A protein surface that mixes exposed hydrocarbon with charged groups poses a double problem: a partner must cover the greasy parts without stranding a charge away from water. Cobalt-precorrin-8 methylmutase presents such a site, largely helical, with isoleucines lying among acidic and basic side chains. The binder considered here is a 73-residue miniprotein that meets it with two helices and the loop between them.

Target sequence: MNYIKNPAKIEEKSFEIIQQIINDIRPDYTFQNKLEEAIIKRAIHTTADFDYLDSLVFQQDAIAKIIHVLQNKGTIFTDTNMALSGINKRLLDELGCKYHCYVSDPETMEIAKQHGITRSMAGIKLASLKDGPKLFVLGNAPTAVYKIIEMTESGELQADAVVAVPVGFVGAAECKEEILETDIPAIVARGRKGGSNLAAAIINAILITM

Starting binder sequence: LDFLKGFKTKTEKKMVELRFLIFLENLARAAGYGESGSYRPANNTEAEKEFYRKEFDAFFSLYQRAMAELAAR

Modelled complex:
């Protein structure tokens, strides 16, 4: 019998230690609710970085809006294939959700050339043509964040929720501050930290806790 | 065994333990020992799973010995 070796049992211990470390370094820290706690702790679990106690921002009822997309057979769009591969597709399939990453599609490349925009921006344009609730999960592309803002303001896109956690030195911190100035429902990792693994972890935390 | 020696604070030891447990979770997943809520499907062959089972057993034994040594102090 190998139940001791089950990754869920080891993971349970990992989350116990995460809470113990929080108690040590931030004894007065409190979570707003169970869903935010699950998201922040899974972000820490994925990155081993306790800065996410402070850097994850939840705006415009983002968690509820994400759950709405997931419970209404919505579509999840990622800016990278790594973020898409990291999300639990078994749970998405059980909910009847659709999911896609356009970044490598030939159509995306052609649109990017025609409009003089990045492939990530072209992917947002393609996503805007889809019907139904839309969730954007962004771990790498600040330009995708800017395009979502642009197209929301023009009325060309209804983004029901955004996970805006692009990582990097160029544009990542800036695009996140820009989306925080909007009414777009979003989960944002302030600063330069982020990534495809974090983006997927946030969605998975919601999927297993909702 | 001694990978936790040399850390000065209780918190530093917990950080090292946390990282080691996350490593064990990934080995257990690759070995096919089950799933977690964040689990992505393992596409490993049975031969690959057997390799990871041996790796997991070795490192889990190391973890258990290290924890027993710390508890004895």

All structures and binding changes described here are computed predictions, not measurements. Each mutant carries one edit to the best design so far, and only edits that improve on that design are carried forward.

The first mutant changes glycine 34 to tyrosine in the binder's loop, where the glycine only grazes the target's Pro7. With tyrosine in place, the target is predicted to be engaged about as well as by the starting design. The ring lies against target Pro7 and Glu11, but binder Tyr33 and Phe56 lose touch with target Lys5, so gains and losses may cancel.

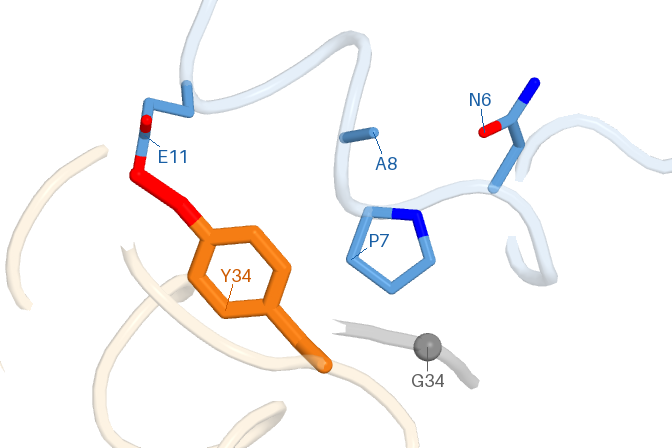
Glycine 34 to tyrosine, with the old residue in gray, the new one in orange, and target Asn6, Pro7, Ala8 and Glu11 in blue. Each close-up shows one of several predicted models, with close polar atoms joined by dashes; the text follows the consensus of the predictions, so the two can differ.

In the binder's first helix, Glu17 rests on target Ile17. Changing glutamate 17 to serine should make binding weaker. Serine scarcely reaches the isoleucine, which suggests that the longer side chain provides useful cover for this nonpolar surface.

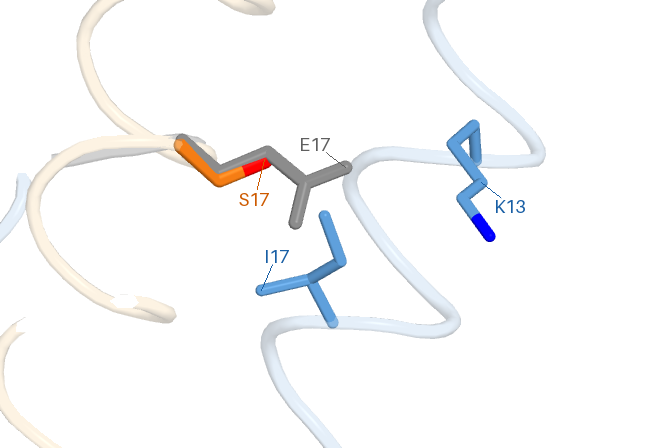
Glutamate 17 to serine, beside target Lys13 and Ile17.

The edit of tyrosine 33 to valine removes a loop ring that lies against target Lys5 and Pro7. Under this edit, modelled binding is essentially unaffected. Valine keeps the proline contact, and binder Phe60 now meets the lysine, perhaps making up for the missing ring.

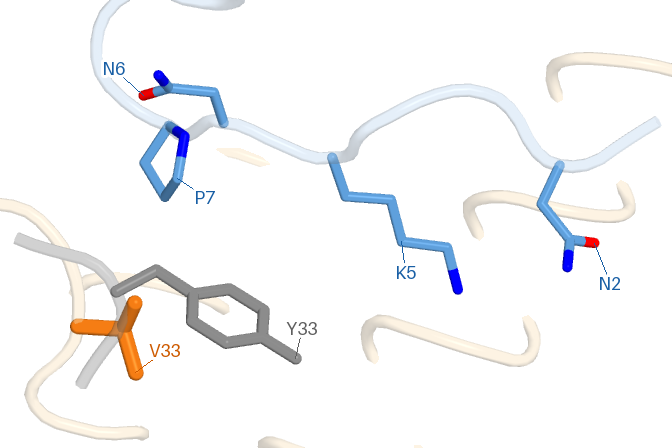
Tyrosine 33 to valine, with target Asn2, Lys5, Asn6 and Pro7.

Another mutant at the contact with target Ile17 changes glutamate 17 to histidine. The computed result is parity with the best design so far. Histidine still covers the isoleucine, and the comparison with serine implies that reach matters more here than negative charge.

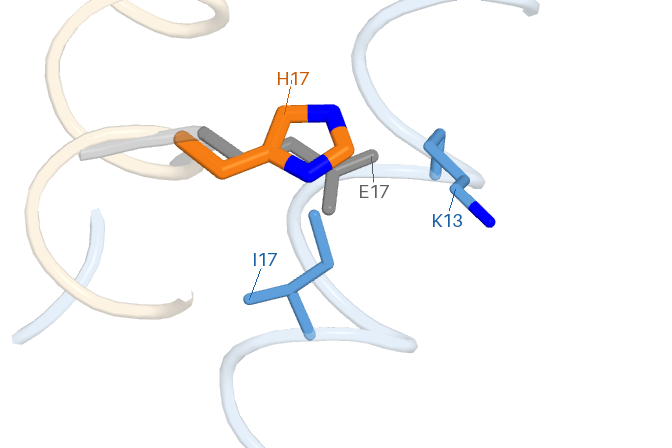
Glutamate 17 to histidine, beside target Lys13 and Ile17.

Farther along the first helix, binder Ala28 sits against target Pro7. With the edit of alanine 28 to serine in place, the target is expected to be held about as well as before. Serine preserves that contact and donates a hydrogen bond to the backbone of target Lys5. The new bond may do little more than repay the cost of taking a hydroxyl out of water.

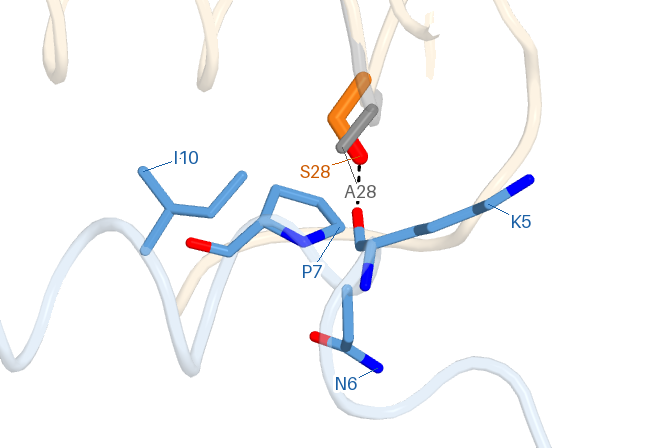
Alanine 28 to serine, among target Lys5, Asn6, Pro7 and Ile10.

Phe7 lies in a loop near the binder's amino terminus and has no lasting contact with the target. Changing phenylalanine 7 to valine should make binding tighter, and this mutant becomes the best design so far. Valine makes no stable contact either, although a hydrogen bond appears elsewhere, between the backbone of binder Gly37 and target Arg90. The effect may be indirect, since contacts at the edited position do not explain it.

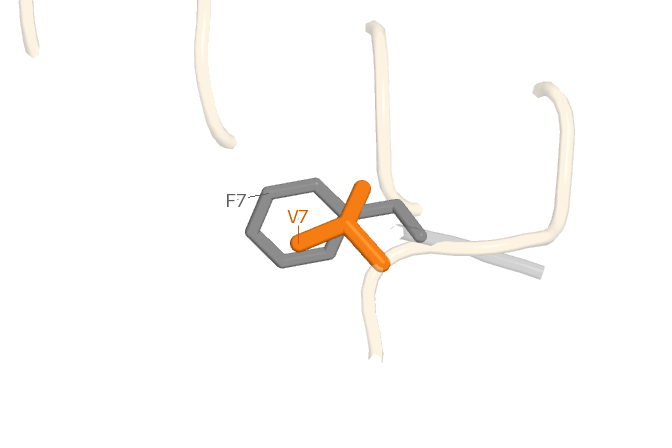
Phenylalanine 7 to valine, with no target residue near enough to be drawn.

With Val7 retained, the next edit is glutamate 25 to histidine. This first-helix glutamate touches target Pro7, Ile10 and the like-charged Glu11, and forms a hydrogen bond to target His45. Under the edit, predicted binding is little changed. Histidine touches all four residues, but the hydrogen bond is gone, as is a salt bridge from binder Arg29 to target Glu11. Relief of charge repulsion may be balanced by the loss of polar bonding.

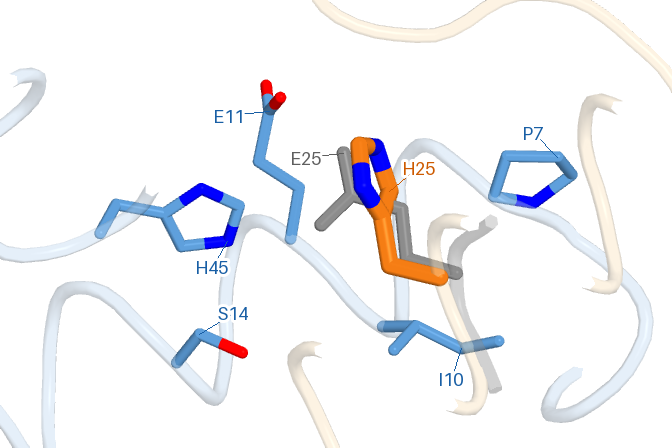
Glutamate 25 to histidine, with target Pro7, Ile10, Glu11 and His45.

Binder Lys14 stretches across target Gln20 and Ile21 and pairs with the charge of Asp24. For the mutant of lysine 14 to arginine, the computed result is a tie with the best design so far. Arginine keeps these interactions and adds a hydrogen bond to the glutamine, while some contacts elsewhere lapse. Either long cation apparently serves.

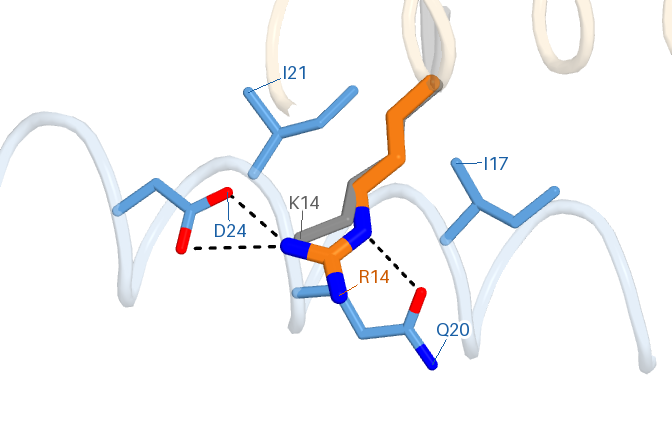
Lysine 14 to arginine, with target Ile17, Gln20, Ile21 and Asp24.

The edit of arginine 19 to lysine concerns a first-helix residue that just brushes target Ala48. With lysine in place, the target is predicted to be engaged about equally well. Lysine settles more closely on the alanine, but the charge is conserved and the added contact is probably too small to matter.

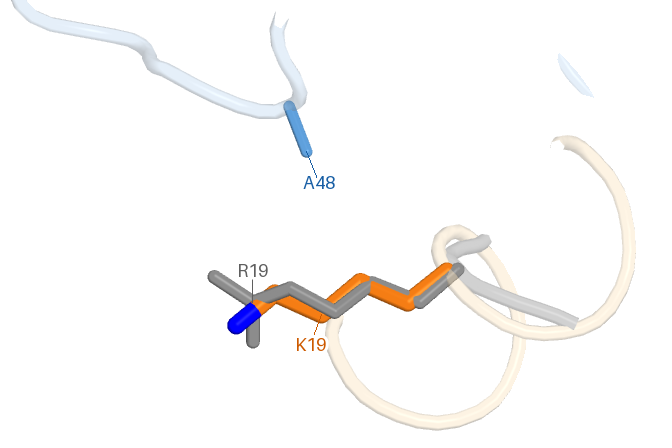
Arginine 19 to lysine, next to target Ala48.

Binder Leu21 lies against target Ile10 and Lys13. Changing leucine 21 to tyrosine should make binding no different. The ring retains both neighbours and extends to target Ile17, but the binder's polar links from Arg29 to target Glu11 and from Gly37 to target Arg90 drop away, possibly offsetting the wider coverage.

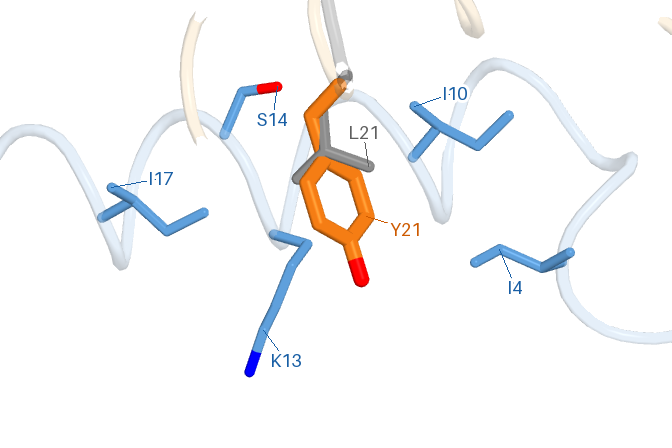
Leucine 21 to tyrosine, with target Ile10, Lys13 and Ile17.

In the binder's central loop, Ser36 makes only glancing contact with target Arg90. Under the edit of serine 36 to histidine, modelled binding stays about the same. Histidine finds no steady partner on the target, so it seems that little is either surrendered or acquired.

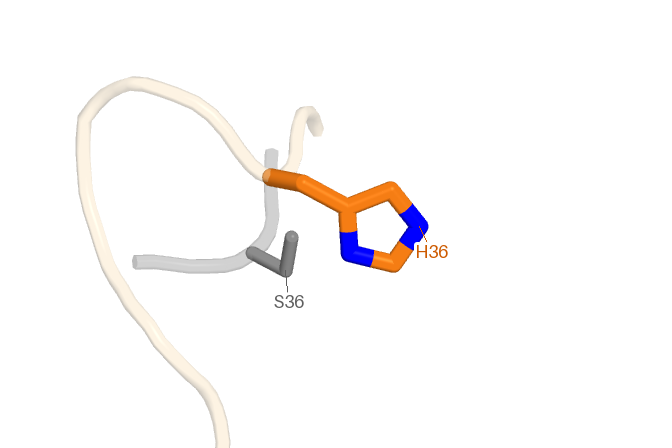
Serine 36 to histidine, with no target residue close enough to appear.

The edit of alanine 28 to phenylalanine puts an aromatic ring where a methyl group meets target Pro7. The predicted result is a loss relative to the best design so far. The ring touches target Lys5, Asn6, Pro7 and Ile10, while binder Gly37 loses its backbone bond to target Arg90. Since serine is tolerated here, a likely reading is that the bulk disturbs a close fit, even as it adds contacts.

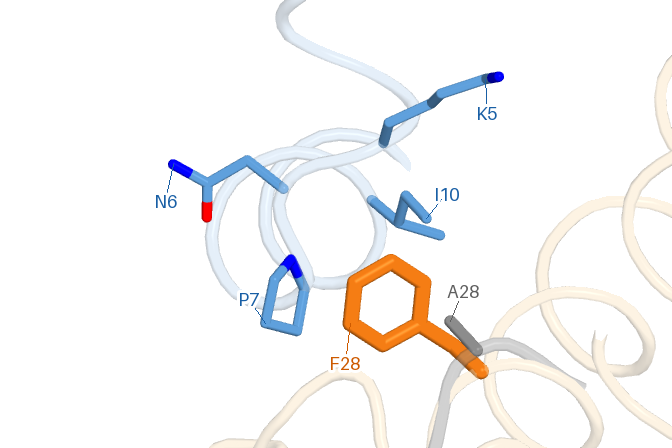
Alanine 28 to phenylalanine, among target Lys5, Asn6, Pro7 and Ile10.

Changing leucine 21 to glutamine brings an amide to the position that adjoins target Ile10 and Lys13. With glutamine in place, the target is expected to be bound about as well as by the best design so far. Both contacts survive, presumably through glutamine's methylene groups. Together with the tyrosine mutant, this suggests that quite different side chains can supply the packing.

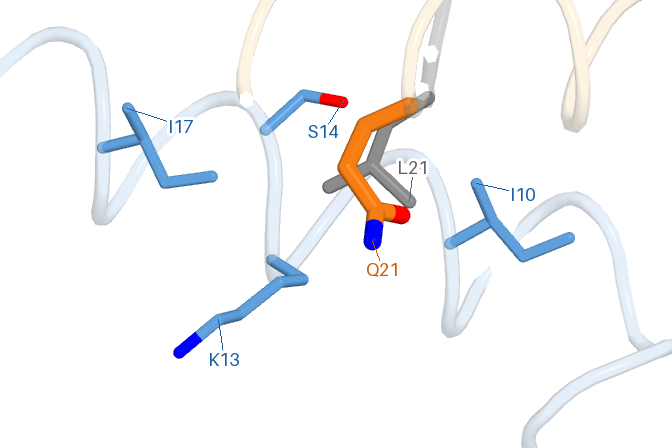
Leucine 21 to glutamine, with target Ile10, Lys13, Ser14 and Ile17.

The mutant of glutamate 25 to phenylalanine replaces the acid that lies near target Glu11 and bonds to target His45. This edit should leave binding much as it is. Like histidine, the ring contacts target Pro7, Ile10, Glu11 and His45 without the hydrogen bond. Neutral packing and a polar bond burdened by repulsion appear to be worth about the same here.

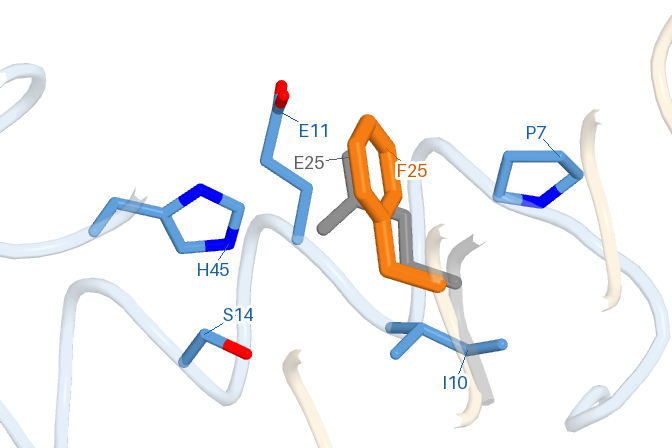
Glutamate 25 to phenylalanine, with target Pro7, Ile10, Glu11 and His45.

Arg29, in the binder's first helix, leans on target Pro7 and forms a salt bridge with target Glu11. Under the edit of arginine 29 to valine, predicted binding is better, and the edit is carried forward alongside Val7. Valine gives up the bridge but keeps the proline contact. In the binder's loop, Ser36 now touches that proline and bonds to target Glu11, and Glu35 pairs with target Arg90 as Gly37 releases it. The smaller side chain may let the loop settle more favorably.

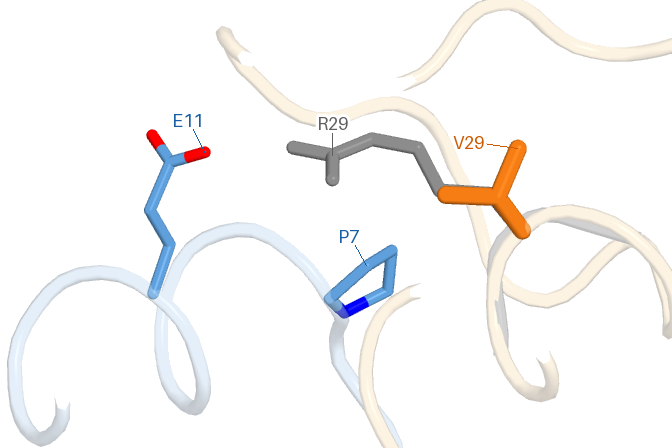
Arginine 29 to valine, beside target Pro7 and Glu11.

On this background, lysine 14 to histidine alters the residue that spans target Gln20 and Ile21 and bridges to Asp24. The computed result is parity with the best design so far. Histidine keeps the packing and hydrogen-bonds to both the glutamine and the aspartate, while binder Thr11 loses its own bond to the latter. Hydrogen bonding can apparently stand in for the ion pair.

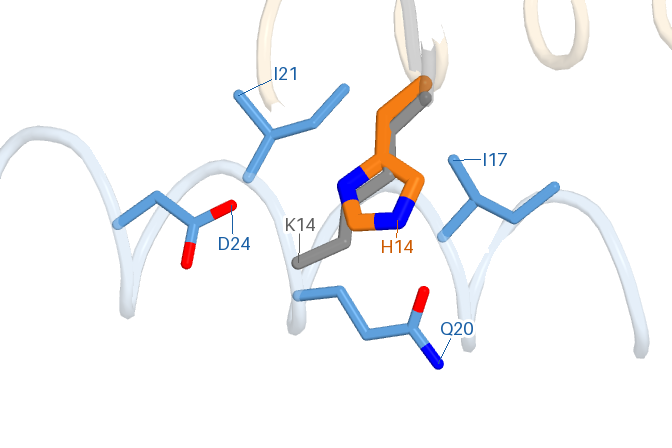
Lysine 14 to histidine, with target Ile17, Gln20, Ile21 and Asp24.

The edit of alanine 28 to proline again replaces the methyl group facing target Pro7. With proline in place, the target is predicted to be engaged far worse than by the best design so far. The binder shifts, and position 28 no longer holds a stable contact. Binder Glu25 and Val29 come away from target Pro7, and the bridge from Glu35 to target Arg90 breaks. Proline lacks the amide hydrogen that a helix uses for its backbone bonds, so it probably distorts this segment.

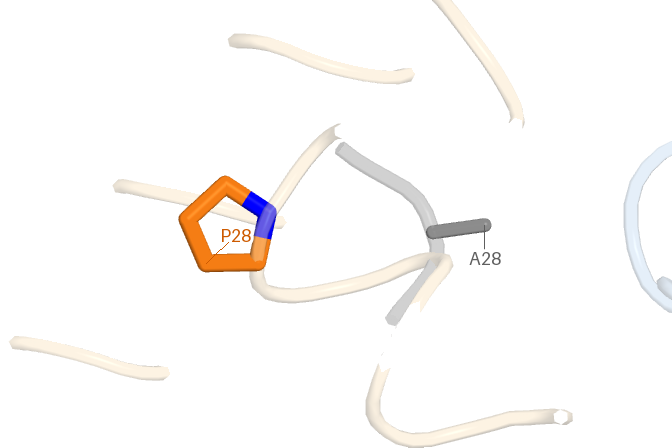
Alanine 28 to proline, with the earlier binder overlaid on the new pose and no target residue near enough to be drawn.

Binder Pro41 is a loop residue with no persistent partner on the target. Changing proline 41 to aspartate should make no appreciable difference to binding. Aspartate only skims target Ser85. Binder Tyr39 gains contact with target Ile87 and Asn88, while Arg40 leaves that asparagine and Ser36 loses its bond to target Glu11. The loop seems to exchange one set of contacts for another of similar value.

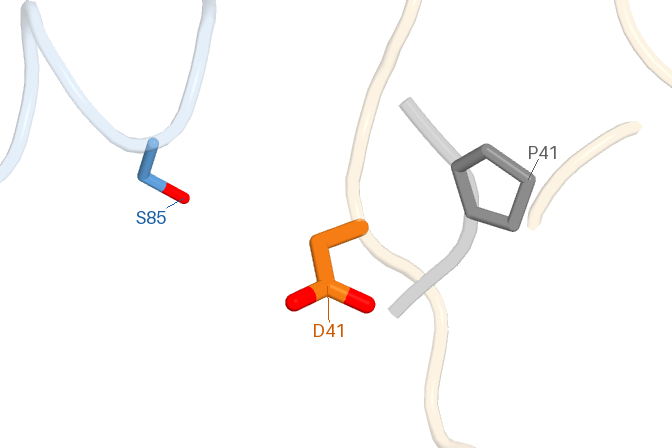
Proline 41 to aspartate, near target Ser85.

The best design overall combines phenylalanine 7 to valine with arginine 29 to valine, and its predicted binding is far better than that of the starting design.

Final binder sequence: LDFLKGVKTKTEKKMVELRFLIFLENLAVAAGYGESGSYRPANNTEAEKEFYRKEFDAFFSLYQRAMAELAAR

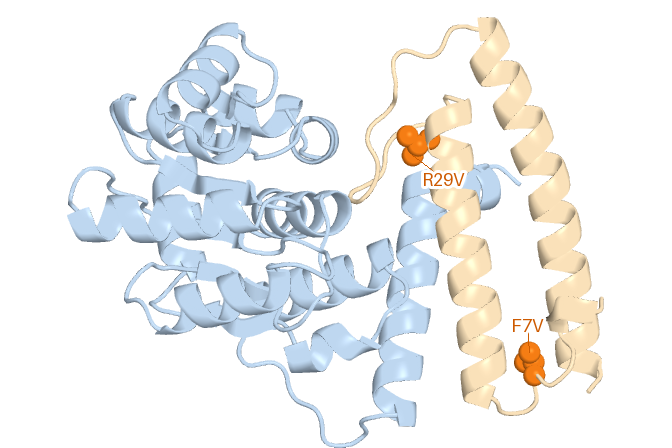
The final complex, with the target in pale blue, the binder in pale orange, and the side chains of binder Val7 and Val29 as orange spheres.

The predictions favor a binder that lays one helix along the target's nonpolar stripe. Binder Met15, Leu18 and Ile22, none of them varied here, together cover target Ile18, Ile21, His45, Ala48 and Phe50. Beside them, position 17 does best with a side chain long enough to cover target Ile17, and position 14 accepts lysine, arginine or histidine as a polar partner for target Asp24. Positions 21 and 25 tolerate both polar and aromatic residues that maintain the packing. The second helix, also unvaried, sets Phe56, Asp57 and Phe60 against the target's amino-terminal region, and the central loop supplies polar bonds to target Glu11, Arg42, His45 and Arg90.

The sharpest modelled preferences lie around target Pro7, where the binder fares best with a small residue, alanine or serine, at position 28 and with valine in place of arginine at 29. Away from the interface, valine is favored over phenylalanine at binder position 7. The choices to avoid are a side chain as short as serine at 17, a bulky ring at 28 and, above all, a proline at that same helical position.